A methionine sits in the middle of the site, on a helix that also presents an alanine, a phenylalanine and a tyrosine, with aspartates at either end. The target was a glutaredoxin family protein from Bacilli, and the binder was a nanobody. Nothing was measured at the bench: all structures and effects on binding were computed.

Target sequence: MKVLFYTKDHCSLCDDAMAFLYMLERDFHFDIEERDIYTNDTWLAEYQLRIPVVEVNGEQLDCEGMSYEALADLLKRAAHE

Starting nanobody, numbered sequentially along the chain: EVQVVESGGGLVQPGGSLRLSCAASGFPSGTKSMLIGWYRQAPGNQHERVAIIMLGGSTEYPDSVKGRFTISRDNAKNTGYLQMNSLKSEDTAVYYCATVLIYPSGPFGLYWGQGTQVTVSS

Structure prediction before any mutation:
Amino acid sequence: MKVLFYTKDHCSLCDDAMAFLYMLERDFHFDIEERDIYTNDTWLAEYQLRIPVVEVNGEQLDCEGMSYEALADLLKRAAHE
Amino acid sequence: EVQVVESGGGLVQPGGSLRLSCAASGFPSGTKSMLIGWYRQAPGNQHERVAIIMLGGSTEYPDSVKGRFTISRDNAKNTGYLQMNSLKSEDTAVYYCATVLIYPSGPFGLYWGQGTQVTVSS
């Protein structure tokens, strides 16, 4: 399963989310594709107010919903698809 | 090399308390903030997350330990703690600390300790 991770440097909430993903690799099999939003104008325009954003199978979890449990639930749903 | 060492496990009666420590050492100069998590595994069971403390200081717990366990950290000592109160026999497990270190250039290091045994028995 592929996990898209929209992020930037100097973002403590983004660092938390990436750390959650590292810890969750113990329970789930996925590959992380990091997308630094400052390297792509389309990503910056779409995500700059929402980062960190994790997307799996078209479903997104952003900064307002980000927690270890919410991310684990997203991955559980994706693993059942 | 970065090392993570748990301590504070032992034998305790139901209703008792233990405080586990998670000491991290050997990390590079300029390493900032740790994300610290505690996990446990009992024989025949899958591992279970029991506490996380985030970079900003907020915490998460599963319902099985919420209200009984408290995670904290002392950044000056690079040490995390798990205070376990009102212990029950079902809390018997090997407890593991996971530490995520954030390097100045942004790469992460995930490090696990060897585990410390907690046994809750009359």

That methionine, the target's Met23, lay against the nanobody's Tyr39 and Ile52. CDR3 covered target Asp15, Met18, Ala19 and Tyr22, while CDR2 reached Asp16, Phe20 and, on another helix, Tyr68 and Glu69. Each mutant was made from the template, the best design so far, beginning with this one. All mutations were in the nanobody.

The first mutant combined p.Leu55Asn and p.Phe108Val. Leu55 had touched target Ser12 and made a backbone hydrogen bond to Asp16, while Phe108 had rested on Asp15, Met18 and Tyr22. Predicted affinity was about the same, and the template was kept. Asn55 held no steady contact and Val108 reached only Tyr22. Binder Ile102 left target Asp15, but new packing by binder Met34 on Asp15 and Ala98 on Met23 may have compensated.

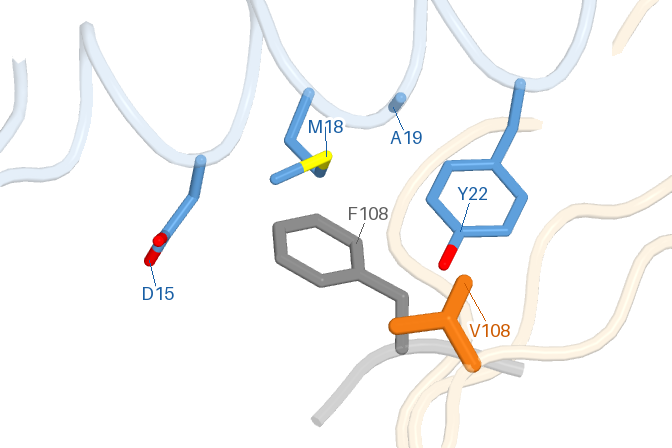
The p.Phe108Val mutation, old side chain in gray and new in orange, with target Asp15, Met18, Ala19 and Tyr22 in blue. Dashes in these pictures mark polar contacts in a single prediction; the description keeps to bonds found in a majority of the models.

In CDR3, p.Ala98Leu and p.Leu110Ala replaced an alanine that grazed target Met23 and a leucine that lay on Tyr22. The mutant came out level in the prediction and was set aside. Leu98 packed against Met23 and Ala110 still met Tyr22, although binder Glu60 lost its hydrogen bond to the Glu69 backbone. Small gains and losses may have cancelled.

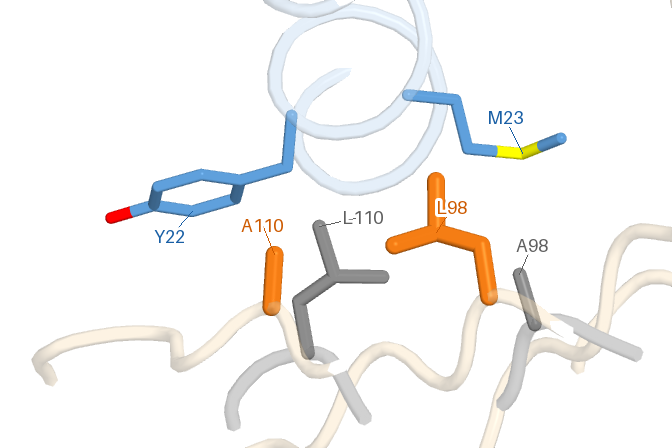
The p.Leu110Ala and p.Ala98Leu mutations beside target Tyr22 and Met23.

Next came p.Glu60Ile with p.Ile102Tyr. Glu60, in CDR2, had leaned on target Tyr68 and hydrogen-bonded to the backbone of Tyr68 and Glu69; Ile102 had touched Asp15. This mutant was predicted to bind worse. It could not be placed reliably on the target, leaving its contacts unknown. An isoleucine side chain cannot form hydrogen bonds, but the larger tyrosine may also have mattered.

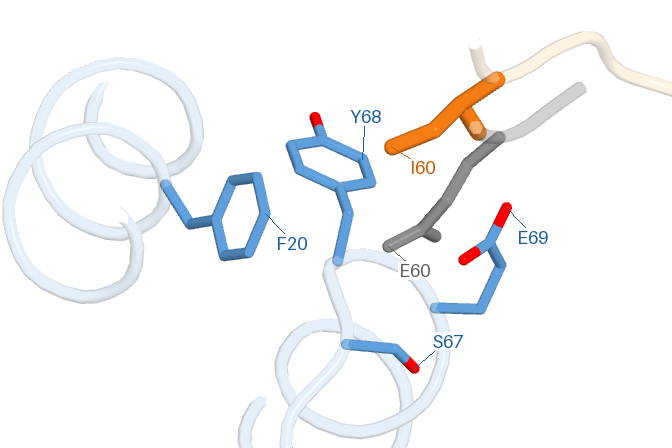
The p.Glu60Ile mutation with target Phe20, Ser67, Tyr68 and Glu69.

The mutations p.Gly37Ser and p.Leu110His altered a glycine just within reach of target Met23 and the leucine on Tyr22. The modelled interaction got weaker, and no dependable bound structure emerged. Both put polar groups near a largely nonpolar surface, where shedding their water could have been costly.

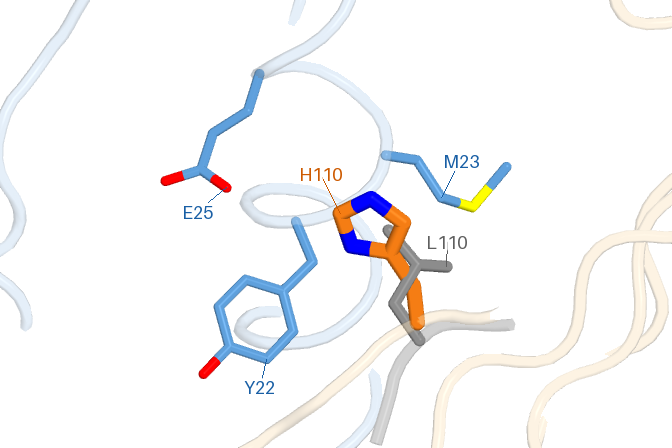
The p.Leu110His mutation near target Tyr22, Met23 and Glu25.

With p.Glu60His and p.Leu110Asp, the residues exchanged were the glutamate bonded to the target backbone and, again, the leucine on Tyr22. The pair was expected to hurt binding. Its geometry was uncertain, though histidine may have fitted the backbone site poorly, and aspartate is an unlikely partner for an aromatic face.

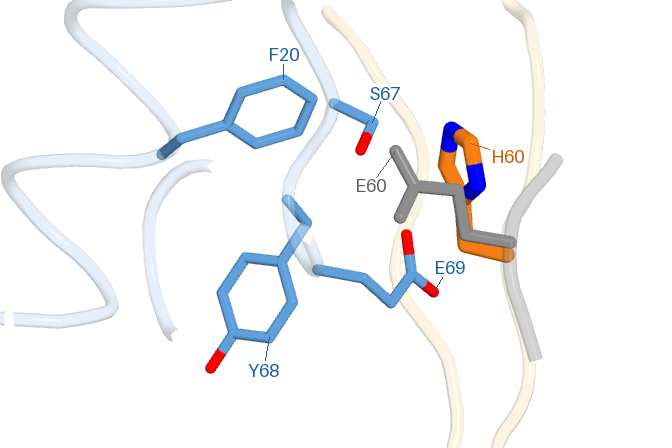
The p.Glu60His mutation facing target Phe20, Ser67, Tyr68 and Glu69.

Another mutant joined p.Leu55Glu to p.Phe108Val, changing the leucine at target Ser12 and Asp16 and the ring over Asp15, Met18 and Tyr22. Predicted binding hardly moved, so the template stood. Glu55 found no lasting partner, and the other contacts shifted as in the first mutant. The similar behavior of asparagine and glutamate suggested that position 55 contributed little.

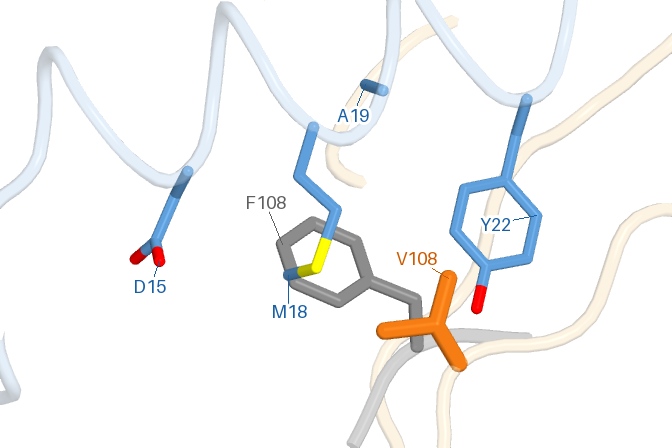
The p.Phe108Val mutation over target Asp15, Met18, Ala19 and Tyr22.

The p.Glu60His mutation was then paired with p.Ala98Val, at residues that had respectively bonded to the backbone of target Tyr68 and Glu69 and brushed Met23. The mutant came out behind in the prediction, with no well-defined placement. Histidine 60 had now fared alike with different partners, making it the likelier cause, although it was never tested alone.

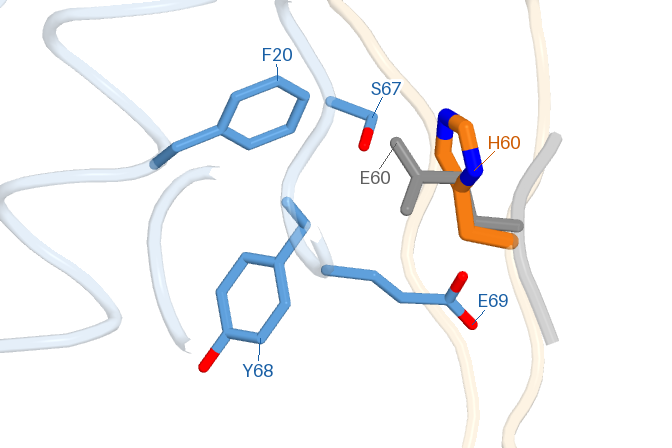
Target Phe20, Ser67, Tyr68 and Glu69 around p.Glu60His.

Within CDR2, p.Met54Arg replaced a methionine lying on target Asp16 and Phe20, and p.Glu60Ser shortened the glutamate at Tyr68 and Glu69. The modelled interaction stayed about as strong, and neither mutation was retained. Arg54 formed a salt bridge with Asp16 while still touching Phe20, and Ser60 hydrogen-bonded to Glu69. Among other shifts, binder Tyr39 gained a hydrogen bond to target Asp27, and binder Arg49 lost its salt bridge to Glu69. One polar network had apparently been traded for a comparable one.

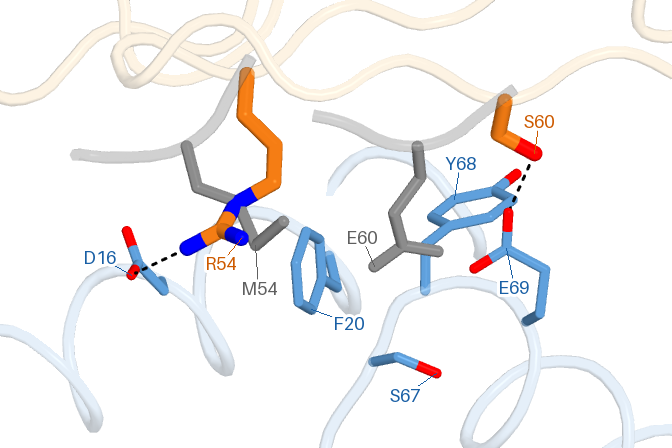
The p.Glu60Ser and p.Met54Arg mutations with target Asp16, Phe20, Tyr68 and Glu69.

A single mutation, p.Ile102Lys, changed the CDR3 isoleucine that rested against target Asp15. Predicted affinity increased greatly, and this mutant became the template. Lys102 kept the packing and added a salt bridge to Asp15. Binder Met34 and Ala98 settled onto Asp15 and Met23, while Leu55 lost its backbone hydrogen bond. Those secondary shifts had appeared earlier without benefit, so the gain probably came from giving the carboxylate a positive partner.

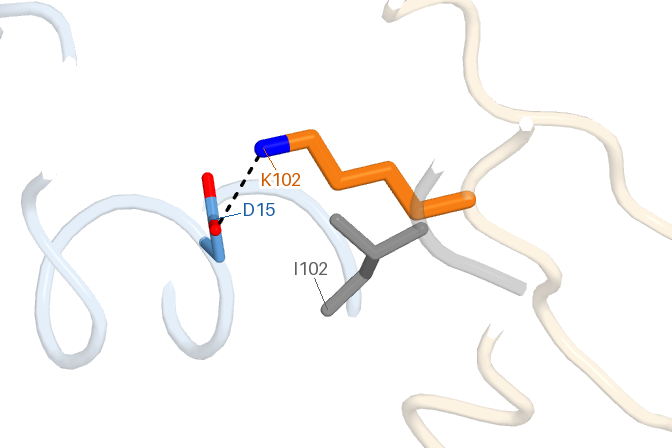
The p.Ile102Lys mutation beside target Asp15.

On this template, p.Glu60Lys was combined with p.Ala98Tyr. Glu60 had touched target Ser67 and Tyr68 and held its backbone hydrogen bonds despite the like charge of nearby Glu69; Ala98 had lain on Met23. The mutant was predicted to bind far worse and had no credible bound arrangement. Any relief of repulsion may have been outweighed because lysine cannot accept hydrogen bonds from backbone amides, or because tyrosine crowded Met23.

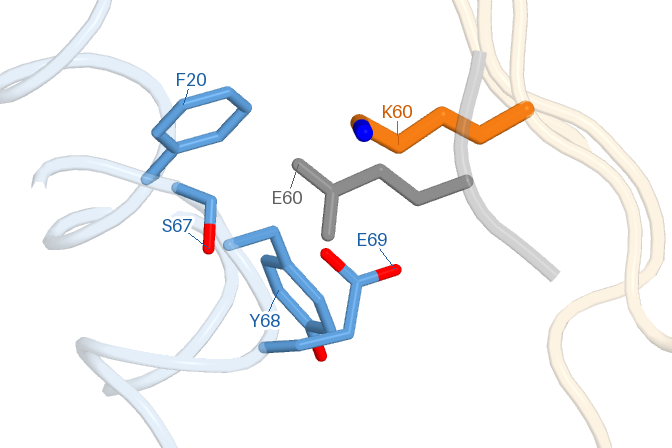
The p.Glu60Lys mutation among target Phe20, Ser67, Tyr68 and Glu69.

By itself, p.Phe108Asn exchanged the ring spanning target Asp15, Met18 and Tyr22 for a small amide. The modelled interaction got much weaker. Asn108 touched Tyr22 and made a backbone hydrogen bond to it, and binder Leu110 reached Met23, but position 108 no longer covered Asp15 or Met18. The new contacts seemingly could not repay the loss of nonpolar surface.

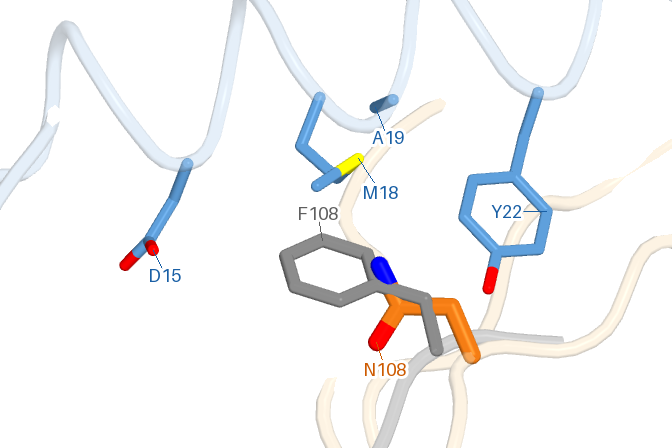
The p.Phe108Asn mutation with target Asp15, Met18, Ala19 and Tyr22.

The following mutant carried p.Ser33Ile, at a CDR1 position with no steady target contact, and p.Met54Leu, at the methionine on Asp16 and Phe20. It came out ahead in the prediction, and both mutations entered the template. Leu54 kept the same partners and Ile33 gained none, so the contacts did not explain the result. A better leucine fit or a steadier loop were both possible.

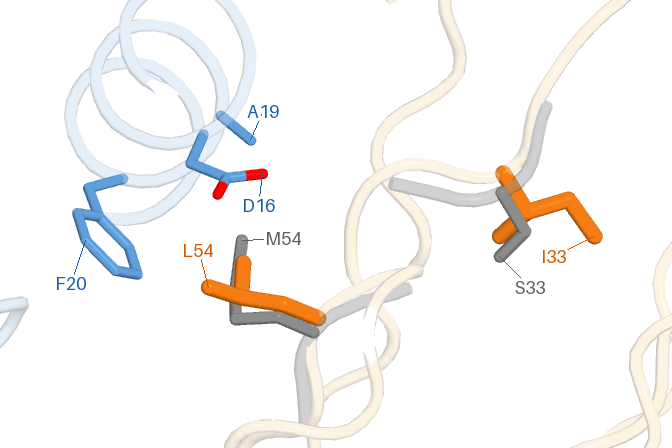
The p.Met54Leu and p.Ser33Ile mutations with target Asp16, Ala19 and Phe20.

In p.Ile52Leu with p.Phe108Gly, the old residues had covered target Phe20 and Tyr68, and Asp15, Met18 and Tyr22, respectively. Predicted affinity decreased. Leu52 preserved its aromatic contacts, whereas Gly108 offered only a backbone hydrogen bond to Tyr22, with binder Leu110 again reaching Met23. The resemblance to the asparagine mutant pointed to the missing side chain at 108.

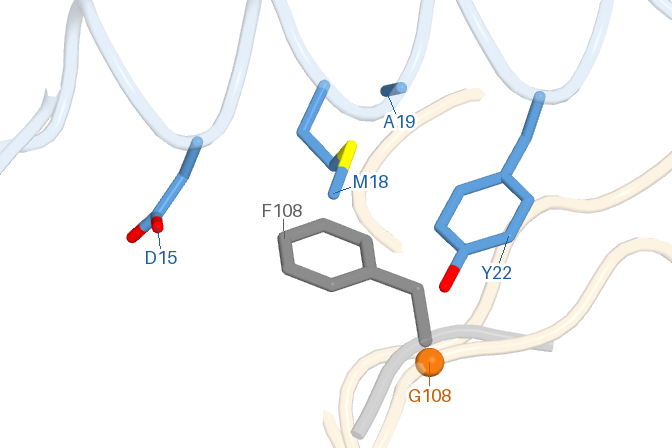
Target Asp15, Met18, Ala19 and Tyr22 alongside p.Phe108Gly.

The p.Val100Trp mutation enlarged a CDR3 valine seated among target Ala19, Tyr22 and Met23. This mutant fell far behind in the prediction, and its position on the target could not be established. The valine already sat close to the helix, so an indole ring probably had no room.

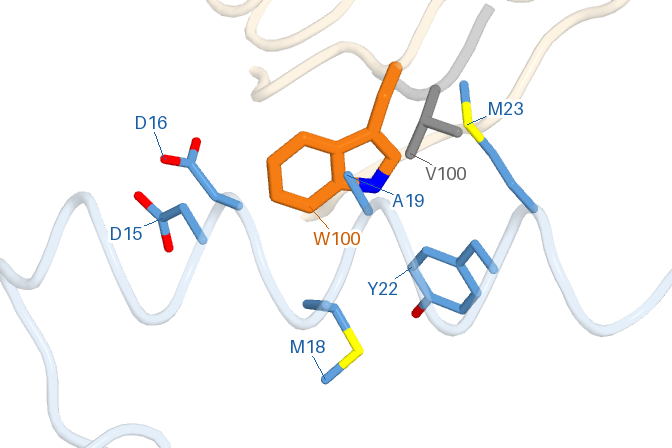
The p.Val100Trp mutation with target residues including Ala19, Tyr22 and Met23.

Together, p.Gly37Phe and p.Ile52Met altered the glycine that skimmed target Met23 and the isoleucine on Phe20 and Tyr68. The combination was expected to hurt binding. Phe37 packed against Met23 and Tyr68, Met52 kept the old partners, and binder Trp112 reached Met23, but binder Leu35 lost Phe20. Added bulk may have disturbed an existing fit even as it created contacts.

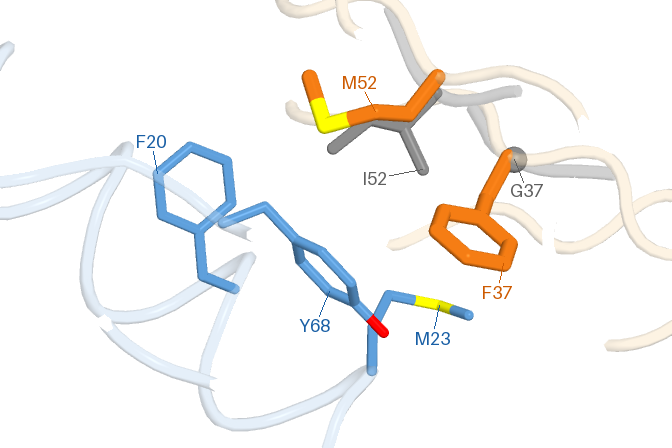
The p.Ile52Met and p.Gly37Phe mutations against target Phe20, Met23 and Tyr68.

In CDR2, p.Ser58Gly removed a side chain that had no stable hold on the target. Predicted affinity was essentially unchanged, and the template kept its serine. Gly58 made no steady contact either. The salt bridge from binder Arg49 to target Glu69 disappeared, hinting that it contributed little.

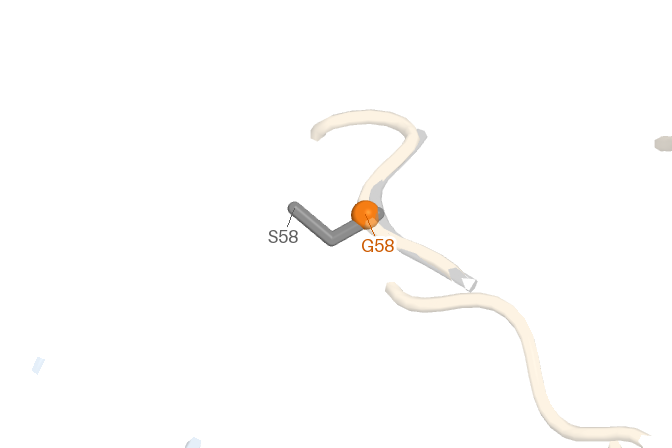
The p.Ser58Gly mutation, with no target residue near enough to be drawn.

The pair p.Leu54Lys and p.Leu110Phe replaced one leucine on target Asp16 and Phe20 and another on Tyr22. The modelled interaction weakened. Lys54 kept its packing and formed a salt bridge with Asp16, while Phe110 lay on Met23 and Arg26 instead of Tyr22, and binder Ala98 lost Met23. That rearrangement, or the cost of burying a charge beside Phe20, may have outweighed the bridge.

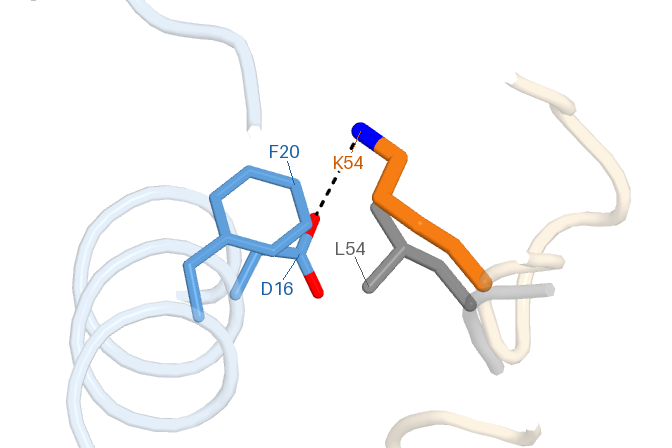
The p.Leu54Lys mutation next to target Asp16 and Phe20.

With p.Met34Ile and p.Ser105Asp, the changes fell on a CDR1 methionine touching target Asp15 and a CDR3 serine lacking any steady contact. The mutant was predicted to bind better and became the template. Ile34 touched Ala19 as well as Asp15, while Asp105 remained unengaged. The extra nonpolar packing was a plausible cause, but an indirect effect of the aspartate could not be excluded.

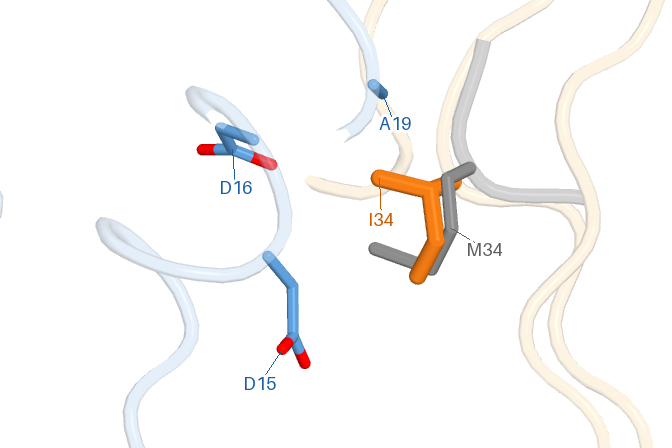
The p.Met34Ile mutation beside target Asp15, Asp16 and Ala19.

The p.Phe108Met mutation put a flexible chain in place of the ring on target Asp15, Met18 and Tyr22. The prediction left mutant and template about even, and phenylalanine stayed. Met108 covered Met18, Ala19 and Tyr22 and made a backbone hydrogen bond to Tyr22, suggesting that nonpolar character mattered more here than aromaticity.

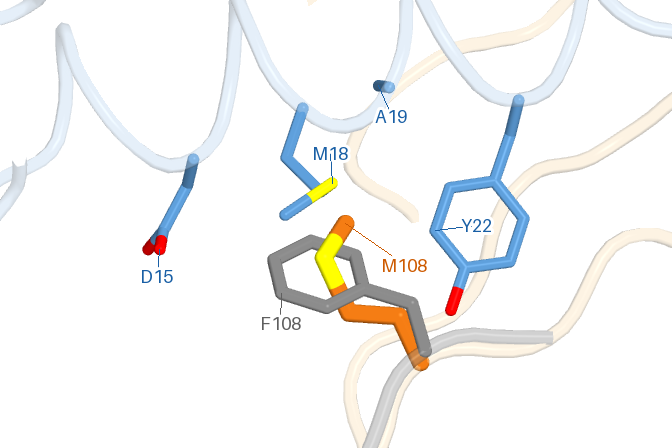
The p.Phe108Met mutation over target Asp15, Met18, Ala19 and Tyr22.

The best design of the series carried p.Ser33Ile, p.Met34Ile, p.Met54Leu, p.Ile102Lys and p.Ser105Asp. It was predicted to bind far better than the starting nanobody, through a confidently modelled interface.

Its sequence: EVQVVESGGGLVQPGGSLRLSCAASGFPSGTKIILIGWYRQAPGNQHERVAIILLGGSTEYPDSVKGRFTISRDNAKNTGYLQMNSLKSEDTAVYYCATVLKYPDGPFGLYWGQGTQVTVSS

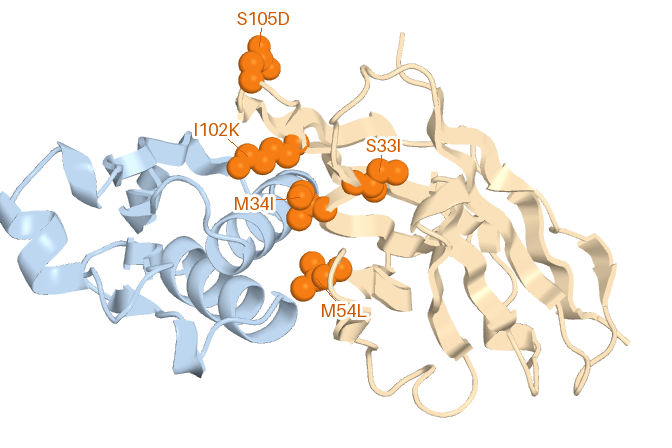
The whole final complex, with the target in pale blue, the nanobody in pale orange and side chains that differ from the start as orange spheres.

Against this target, the predictions favored a close-fitting nonpolar center with polar partners at its edges. The clearest preference was for lysine at binder position 102, opposite target Asp15. Compact aliphatic residues (Ile34, Leu35, Ile52, Leu54 and Val100) suited the surface around target Ala19, Phe20 and Met23. Position 108 called for a nonpolar side chain on Tyr22: phenylalanine or methionine served, and valine was tolerated in early double mutants. At the rim, binder Tyr39 and His47 hydrogen-bonded to target Tyr68 and Asp27, though neither was varied, and Glu60 engaged the backbone of Tyr68 and Glu69, with serine the only tolerated substitute among those tried.

The predictions most clearly disfavored tryptophan at 100 and asparagine at 108. With less certainty, since the mutations came in pairs, they also argued against glycine at 108, against isoleucine, histidine or lysine at 60, against replacing Gly37, and against polar or aromatic residues at 110. Positive charge was not favored at every acidic residue: mutants that bridged target Asp16 from position 54 gained no predicted affinity.